# Fitting a minibinder to a Microcystis antitoxin-domain protein

How can a small protein cover an exposed tryptophan and its greasy neighbors while also satisfying the polar backbone beside them? That was the problem posed by the antitoxin Xre/MbcA/ParS-like toxin-binding domain-containing protein of Microcystis aeruginosa. All structures and binding effects described here are model predictions, and experiments might show something different.

Target sequence: MRLNHQVLGLSVNEELVYPAWQFIDGKVLSVLDQVLAVLKEDGAWTQMLFLLTGDIRLEGATPLEKLQKGEIEPVVLAAKCYGSHM

Starting 94-residue binder: SPLTLKEIAEKLKKLAKEAKTNPEAKKEYDKLIKQAEELLTKIVLEMSKKYSPEEIAKKAEAILKEIGKAVPKLYKAFQAFIKAPGTGFYRLNN

The two are predicted to dock like this:
Amino acid sequence: MRLNHQVLGLSVNEELVYPAWQFIDGKVLSVLDQVLAVLKEDGAWTQMLFLLTGDIRLEGATPLEKLQKGEIEPVVLAAKCYGSHM
Amino acid sequence: SPLTLKEIAEKLKKLAKEAKTNPEAKKEYDKLIKQAEELLTKIVLEMSKKYSPEEIAKKAEAILKEIGKAVPKLYKAFQAFIKAPGTGFYRLNN
């Protein structure tokens, strides 16, 4: 079983790359595992769509933007609701 | 011969209505979605070896056209990916 709870990766076969935006300001990386754990049953493209799309639960901001500001709990709550509305 | 992203999108377009009510059509639809996601990932991985993030963004227009709005979730995900702040990819396999 692959662990993608800590870092979002794009993989096929034996190749794996990581989008660089999750490493800007190390702060996002330090909390990203909490969000990815909630979304662990979703594929990488679904996880990226969540993180990069403005969300009404976040006042129109993206989850990535909120994480960069250190607002973790609202993002975790939004992630838990994500499958209910998609 | 493997399907192209455009061919997968065309098959999904034809199958979308039936997949709403037919479990076998739904199964095939979901299989094709997974195939499209895997192929897009492969395309991005190959581009990441050859092109800068700016070059990838320019090439993304053609890729979005191939996906079309037949796979709206994947279209939006890729569109969001190319607009994201930050640049490039890291390879952490060593």

At the start, binder helices 2 and 4 flanked target Trp45, while the binder's C-terminal loop hydrogen-bonded to the backbone of target Tyr18 and Ala20. Each variant was compared with its parent, the best design so far, and its substitutions were kept only if it ranked higher.

## The helices and the adjoining loop

The first variant changed binder Glu38 to Ala and Ala77 to Val. Glu38 had grazed target Val12, and Ala77 had rested against target Trp45 and Leu49. The predicted loss was large, and no reliable binding pose emerged. A branched valine may have crowded the helix 4 contact, although losing the glutamate could also have mattered.

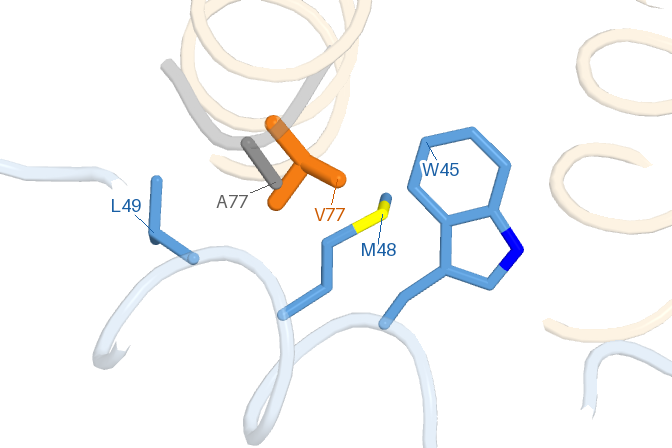
Ala77 to Val, with the old side chain in gray, the new one in orange, and target Trp45, Met48 and Leu49 in blue. The close-ups each come from a single predicted structure, whose polar contacts are dashed; the text goes by what most predictions agree on, which may be fewer bonds.

Binder Glu38 to Trp, near target Val12, was paired with Phe89 to Glu in the loop, where the ring had covered target Val17, Tyr18 and Pro19. The variant ranked worse and could not be placed with confidence. Putting a charge on that hydrophobic patch was plausibly costly, but its effect was not isolated.

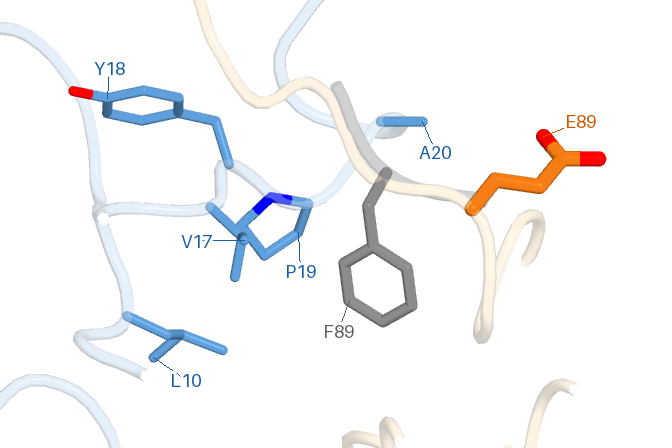
Phe89 to Glu beside target Leu10, Val17, Tyr18 and Pro19.

On binder helix 4, Phe78 to Asn replaced a ring that leaned on target Trp45. Predicted binding was reduced, leaving the pose uncertain. A small polar amide was probably a poor partner for the broad indole.

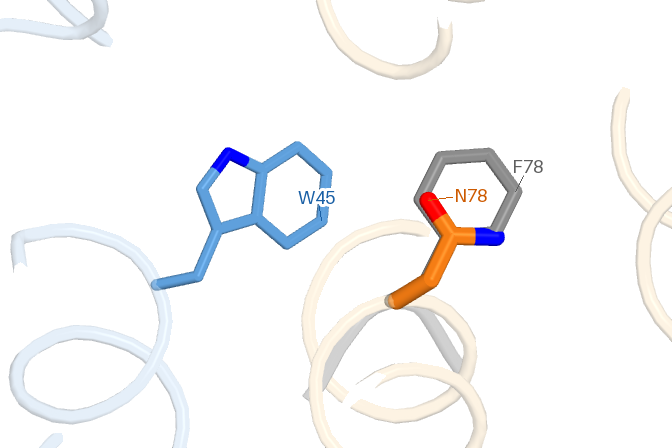
Phe78 to Asn next to target Trp45.

In the binder loop, Pro85 to Ile accompanied Gly88 to Asn. The proline had brushed target Trp21, and the glycine had shared a backbone hydrogen bond with target Ala20. The pair was predicted to be damaging. No dependable pose resulted; either substitution might have altered the loop's shape.

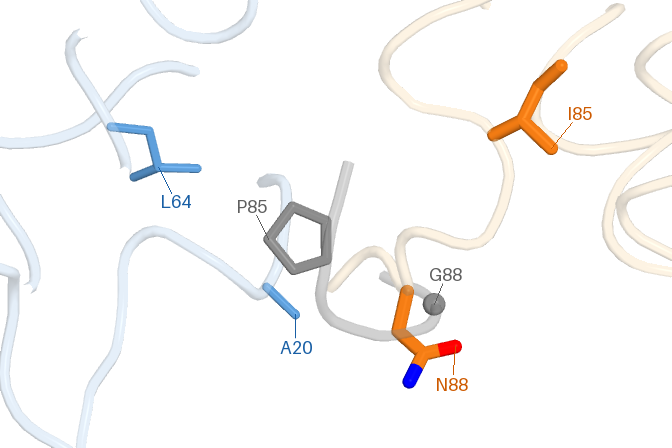
Pro85 to Ile and Gly88 to Asn near target Ala20 and Leu64.

Binder Phe78 to Tyr added a hydroxyl to the ring touching target Trp45. Predicted binding was essentially unchanged, so the parent stayed. Tyrosine only skimmed Trp45 and binder Val44 and Leu45 lost hydrophobic contacts, while binder Arg91 gained a salt bridge to target Glu15. These shifts may have offset one another.

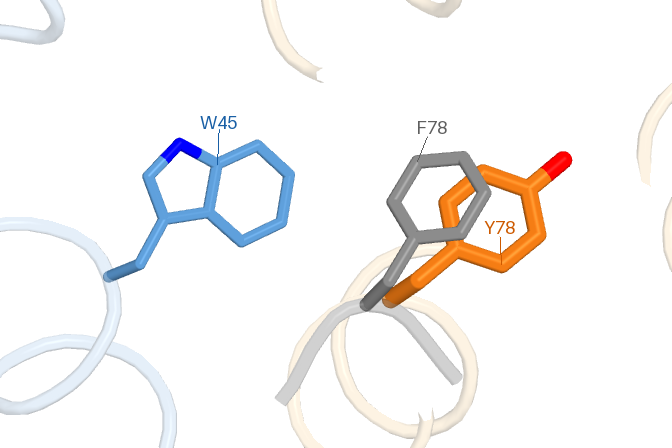
Phe78 to Tyr next to target Trp45.

Binder helix 2 received Thr41 to Tyr and Lys42 to Ile. Thr41 had touched target Leu10 and hydrogen-bonded to target Trp45, while Lys42 had lain along target Val12. The variant ranked far lower, with no trustworthy pose. One possible cause was the exchange of a compact hydrogen-bonding residue for a bulky ring.

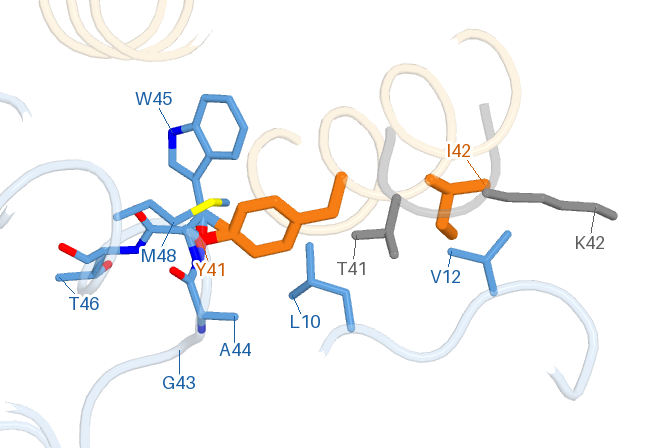
Thr41 to Tyr and Lys42 to Ile among target Leu10, Val12, Trp45 and Met48.

## Around target Ala20 and Leu52

Binder Gly86 to Asp was combined with Gly88 to Asn. Gly86 had made no lasting contact, whereas Gly88 had bonded to the backbone of target Ala20. The variant ranked better and became the parent. Asn88 kept that bond and Asp86 lightly met target Ala20 and Trp21, though binder Phe81 left target Pro19 and Met48. Replacing flexible glycines may have steadied the loop. Asn88 had also appeared alongside Ile85, which suggested that the proline substitution contributed to that earlier loss.

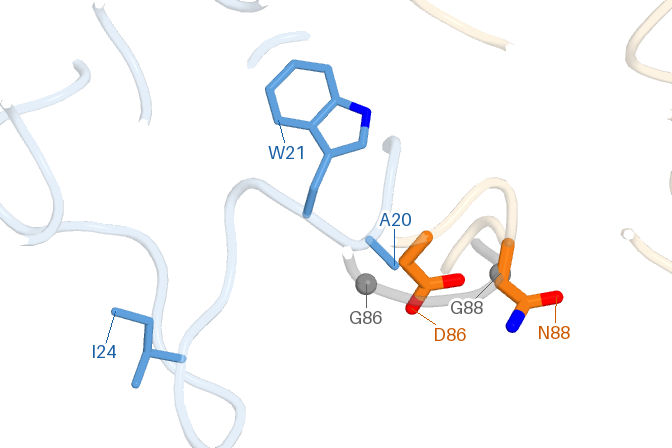
Gly86 to Asp and Gly88 to Asn near target Ala20, Trp21 and Ile24.

Next came binder Ala80 to Asp and Leu92 to His. Ala80 had contacted target Leu52, and Leu92 had reached target Leu3, Tyr18 and Phe23. The result was a predicted loss. Asp80 added a hydrogen bond to target Thr53, but His92 only grazed target Leu16 and Tyr18, and binder Lys49 lost its salt bridge to target Glu15. The polar gain apparently did not repay what was given up.

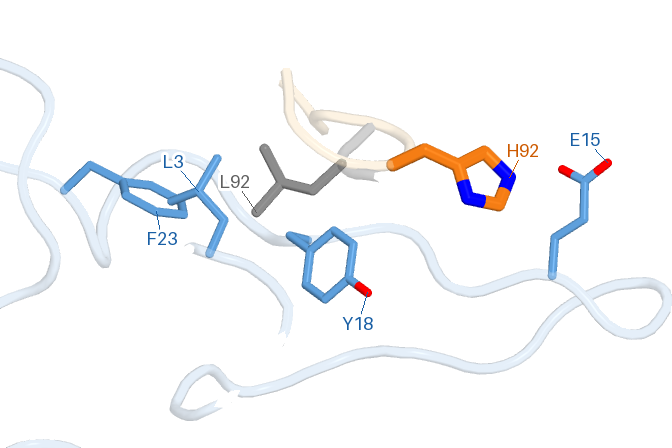
Leu92 to His beside target Leu3, Glu15, Tyr18 and Phe23.

## Target Trp45 and the neighboring strands

Binder Glu37 to Phe and Val44 to Met altered helix 2 residues that both touched target Trp45. Predicted binding fell sharply. Without a credible pose, contacts could not explain the result or separate the substitutions.

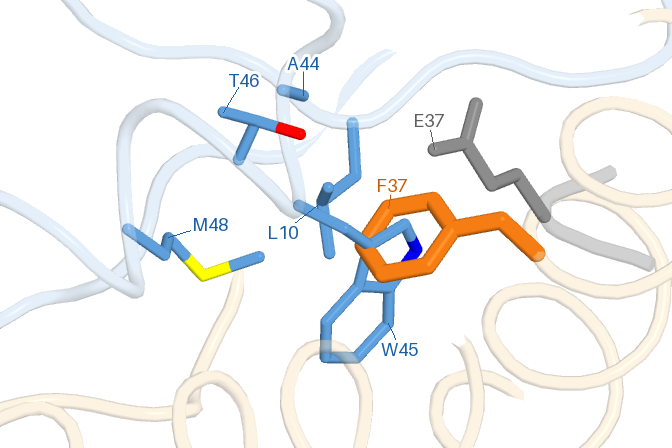
Glu37 to Phe, laid onto the parent's pose, near target Leu10, Trp45 and Thr46.

Binder Thr41 to Phe came with Asn88 to Asp. Thr41 had met target Leu10 and Val12 and hydrogen-bonded to target Trp45; Asn88 had paired with the backbone of target Ala20. This variant ranked far worse and had no clear placement. Phenylalanine cannot supply threonine's side-chain hydrogen bond, and Asp88 might have repelled binder Asp86.

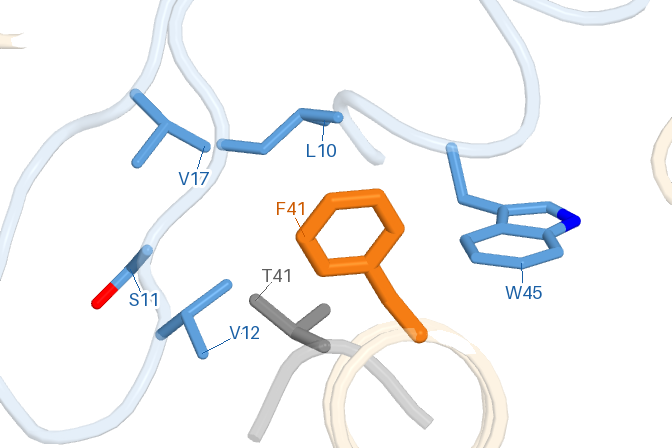
Thr41 to Phe among target Leu10, Val12, Val17 and Trp45.

On binder helix 4, Tyr75 to Lys joined Phe81 to Met. Tyr75 had lacked a stable target contact, while Phe81 had pressed against target Trp45. Predicted binding improved, and both were carried forward. Lys75 stayed off the interface, and Met81 reached target Met48 as well as Trp45. Its flexible chain may have fitted better, even though binder Val44 lost touch with Trp45 and some other contacts lapsed.

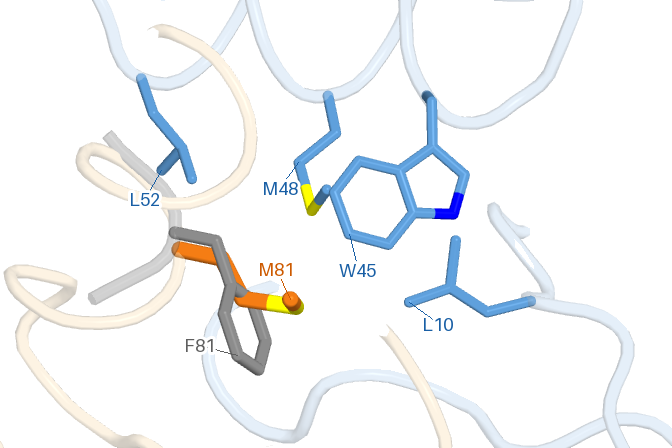
Phe81 to Met among target Leu10, Trp45, Met48 and Leu52.

Binder Glu38 to Phe was tested with Tyr90 to Phe. Glu38 had rested on target Val12; Tyr90 had touched target Ala20 and Phe23 and made a backbone bond to target Tyr18. A large predicted loss followed. Both new residues retained those interactions, so their own contacts offered little explanation. Elsewhere, binder Ala84 lost target Leu52, and binder Phe89 lost target Tyr18.

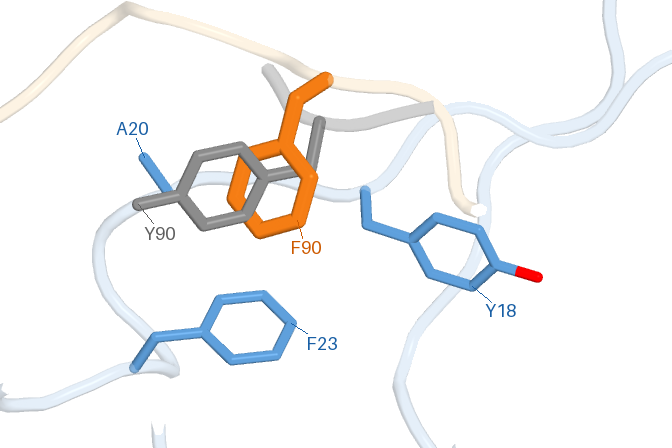
Tyr90 to Phe beside target Tyr18, Ala20 and Phe23.

Binder Val44 to Leu lengthened a helix 2 side chain that no longer touched the target consistently. It was predicted to be advantageous and entered the parent. Leu44 reached target Trp45, while binder Met81 shifted from Trp45 to target Pro19, Trp21 and Leu52. The extra reach probably helped cover the indole.

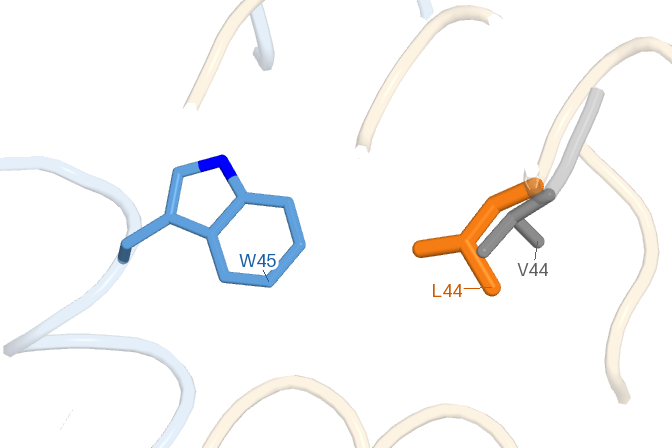
Val44 to Leu next to target Trp45.

Binder Leu40 to Phe and Leu92 to Met replaced one leucine lying against target Trp45 and another against target Leu3 and Tyr18. The variant ranked much lower. Phe40 still met Trp45, but Met92 retained only Tyr18, and binder Arg91 lost target Val17. Crowding on helix 2 or looser loop packing could have been responsible.

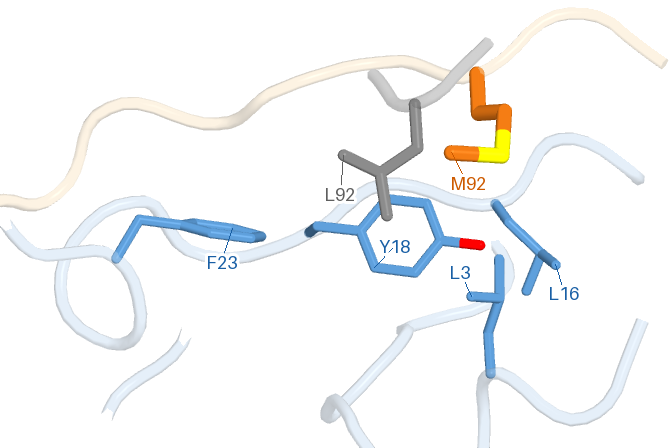
Leu92 to Met near target Leu3, Leu16, Tyr18 and Phe23.

Binder Thr41 to Phe was then paired with Asn88 to Met. The old residues had hydrogen-bonded to target Trp45 and Ala20, respectively. The combination was predicted to be highly damaging and gave no reliable pose. Every aromatic replacement of Thr41 had now accompanied a large loss, suggesting limited room there, though none was tested alone.

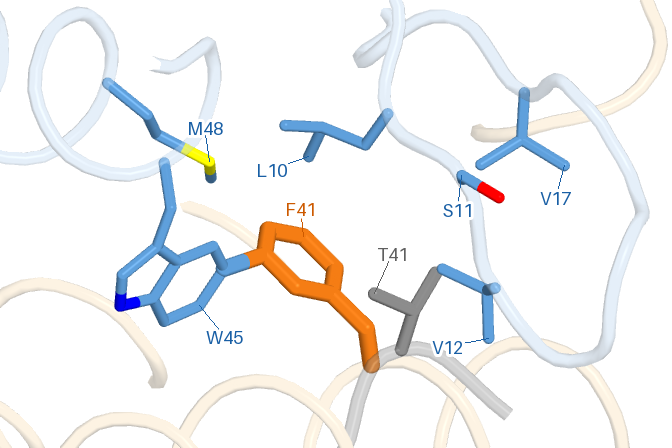
Thr41 to Phe beside target Leu10, Val12, Trp45 and Met48.

Binder Leu44 to Phe and Leu74 to Ile changed residues that contacted target Trp45 from helices 2 and 4. This brought a predicted gain, and both were kept. Phe44 had no persistent target contact and Ile74 merely brushed Trp45. However, binder Met81 swung back to Trp45 and binder Phe89 regained target Leu10, so the benefit may have been indirect.

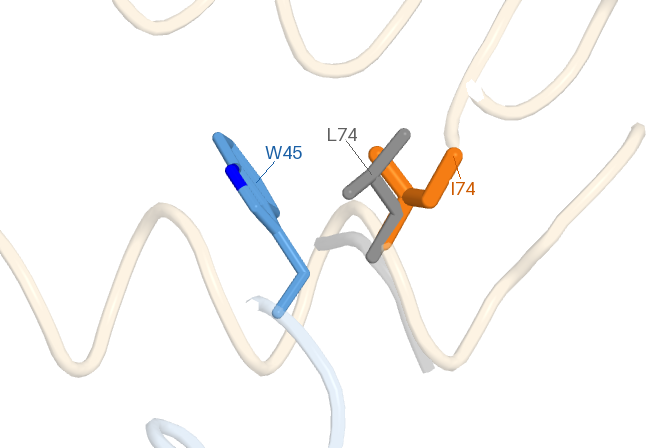
Leu74 to Ile next to target Trp45.

## Around target Val12, Met48 and Glu15

Binder Lys42 to Asn and Lys76 to Leu replaced lysines resting on target Val12 and Leu49, respectively. The pair was predicted to be tolerated, ranking about level, and was not retained. Both contacts persisted, and Asn42 added a hydrogen bond to target Asn13. Such a bond may gain little when it replaces bonds to water.

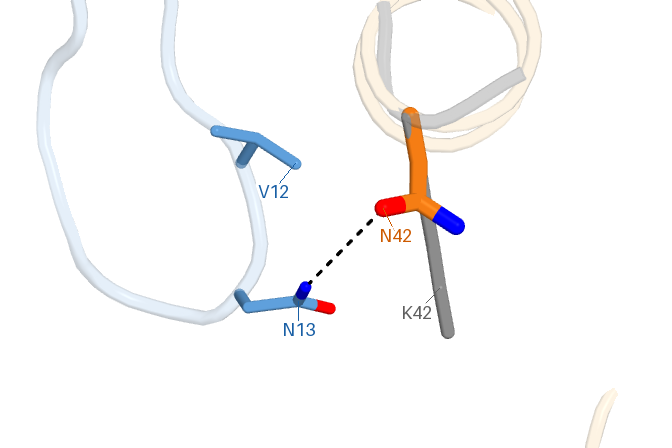
Lys42 to Asn beside target Val12 and Asn13.

Binder Met81 to Phe restored the original ring where methionine had touched target Trp45 and Met48. Predicted binding was greatly reduced. The ring contacted target Pro19, Trp21, Met48 and Leu52 but left Trp45, and binder Thr41 lost its hydrogen bond to that tryptophan. This lone substitution supported methionine's value in this parent: the rigid ring probably disturbed the surrounding fit despite touching more residues.

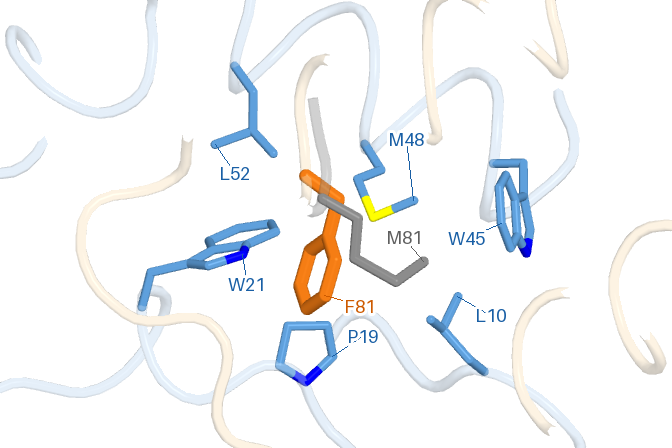
Met81 to Phe among target Pro19, Trp21, Trp45, Met48 and Leu52.

Binder Arg91 to Asn shortened a loop residue that formed a salt bridge with target Glu15 and lay against target Val17. Predicted binding was about unchanged, and arginine stayed. Asn91 hydrogen-bonded to Glu15 instead, suggesting that the positive charge was dispensable.

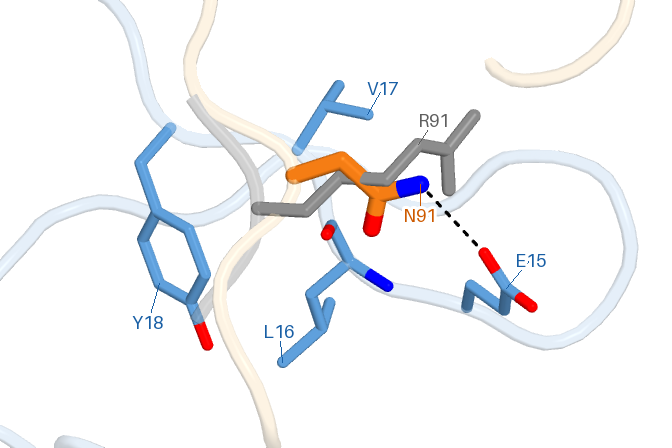
Arg91 to Asn near target Glu15, Leu16, Val17 and Tyr18.

## The interface as a whole

The best design carried Val44 to Phe, Leu74 to Ile, Tyr75 to Lys, Phe81 to Met, Gly86 to Asp and Gly88 to Asn. It ranked far higher than the start, with a confidently predicted interface.

Its sequence: SPLTLKEIAEKLKKLAKEAKTNPEAKKEYDKLIKQAEELLTKIFLEMSKKYSPEEIAKKAEAILKEIGKAVPKIKKAFQAMIKAPDTNFYRLNN

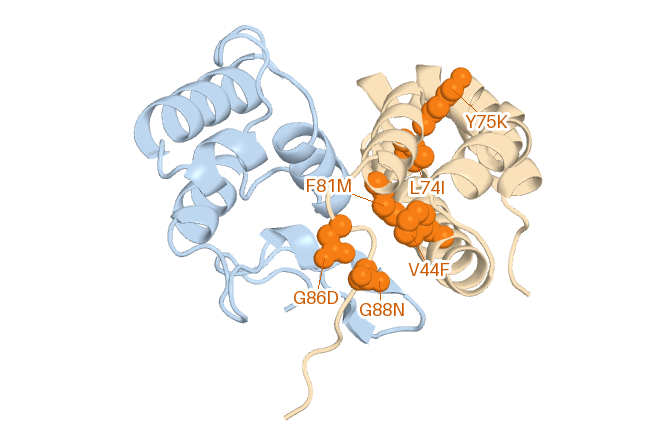
The final complex, with the target in pale blue, the binder in pale orange, and side chains that differ from the start as orange spheres.

The predictions favored a close, mostly hydrophobic fit around target Trp45. On the binder, that meant a compact, hydrogen-bonding Thr41, an aliphatic Leu40, a small Ala77, an aromatic residue at 78 and a flexible Met81. Position 44 did better with leucine than valine, and better again with phenylalanine when Ile74 accompanied it.

In the binder loop, they favored backbone bonds from positions 88 and 90 to target Ala20 and Tyr18, hydrophobic cover from Pro85, Phe89, Tyr90 and Leu92, and Asp86 with Asn88 in place of glycines. Positions 42, 76 and 91 were more permissive.

The clearest things to avoid were asparagine at binder position 78 and a return to phenylalanine at 81. Paired substitutions also argued, less directly, against aromatics at 37, 38, 40 or 41, added bulk at 77, and negative charge at 80 or 89. Overall, the predictions rewarded side chains that suited the surrounding fit more reliably than they rewarded extra contacts.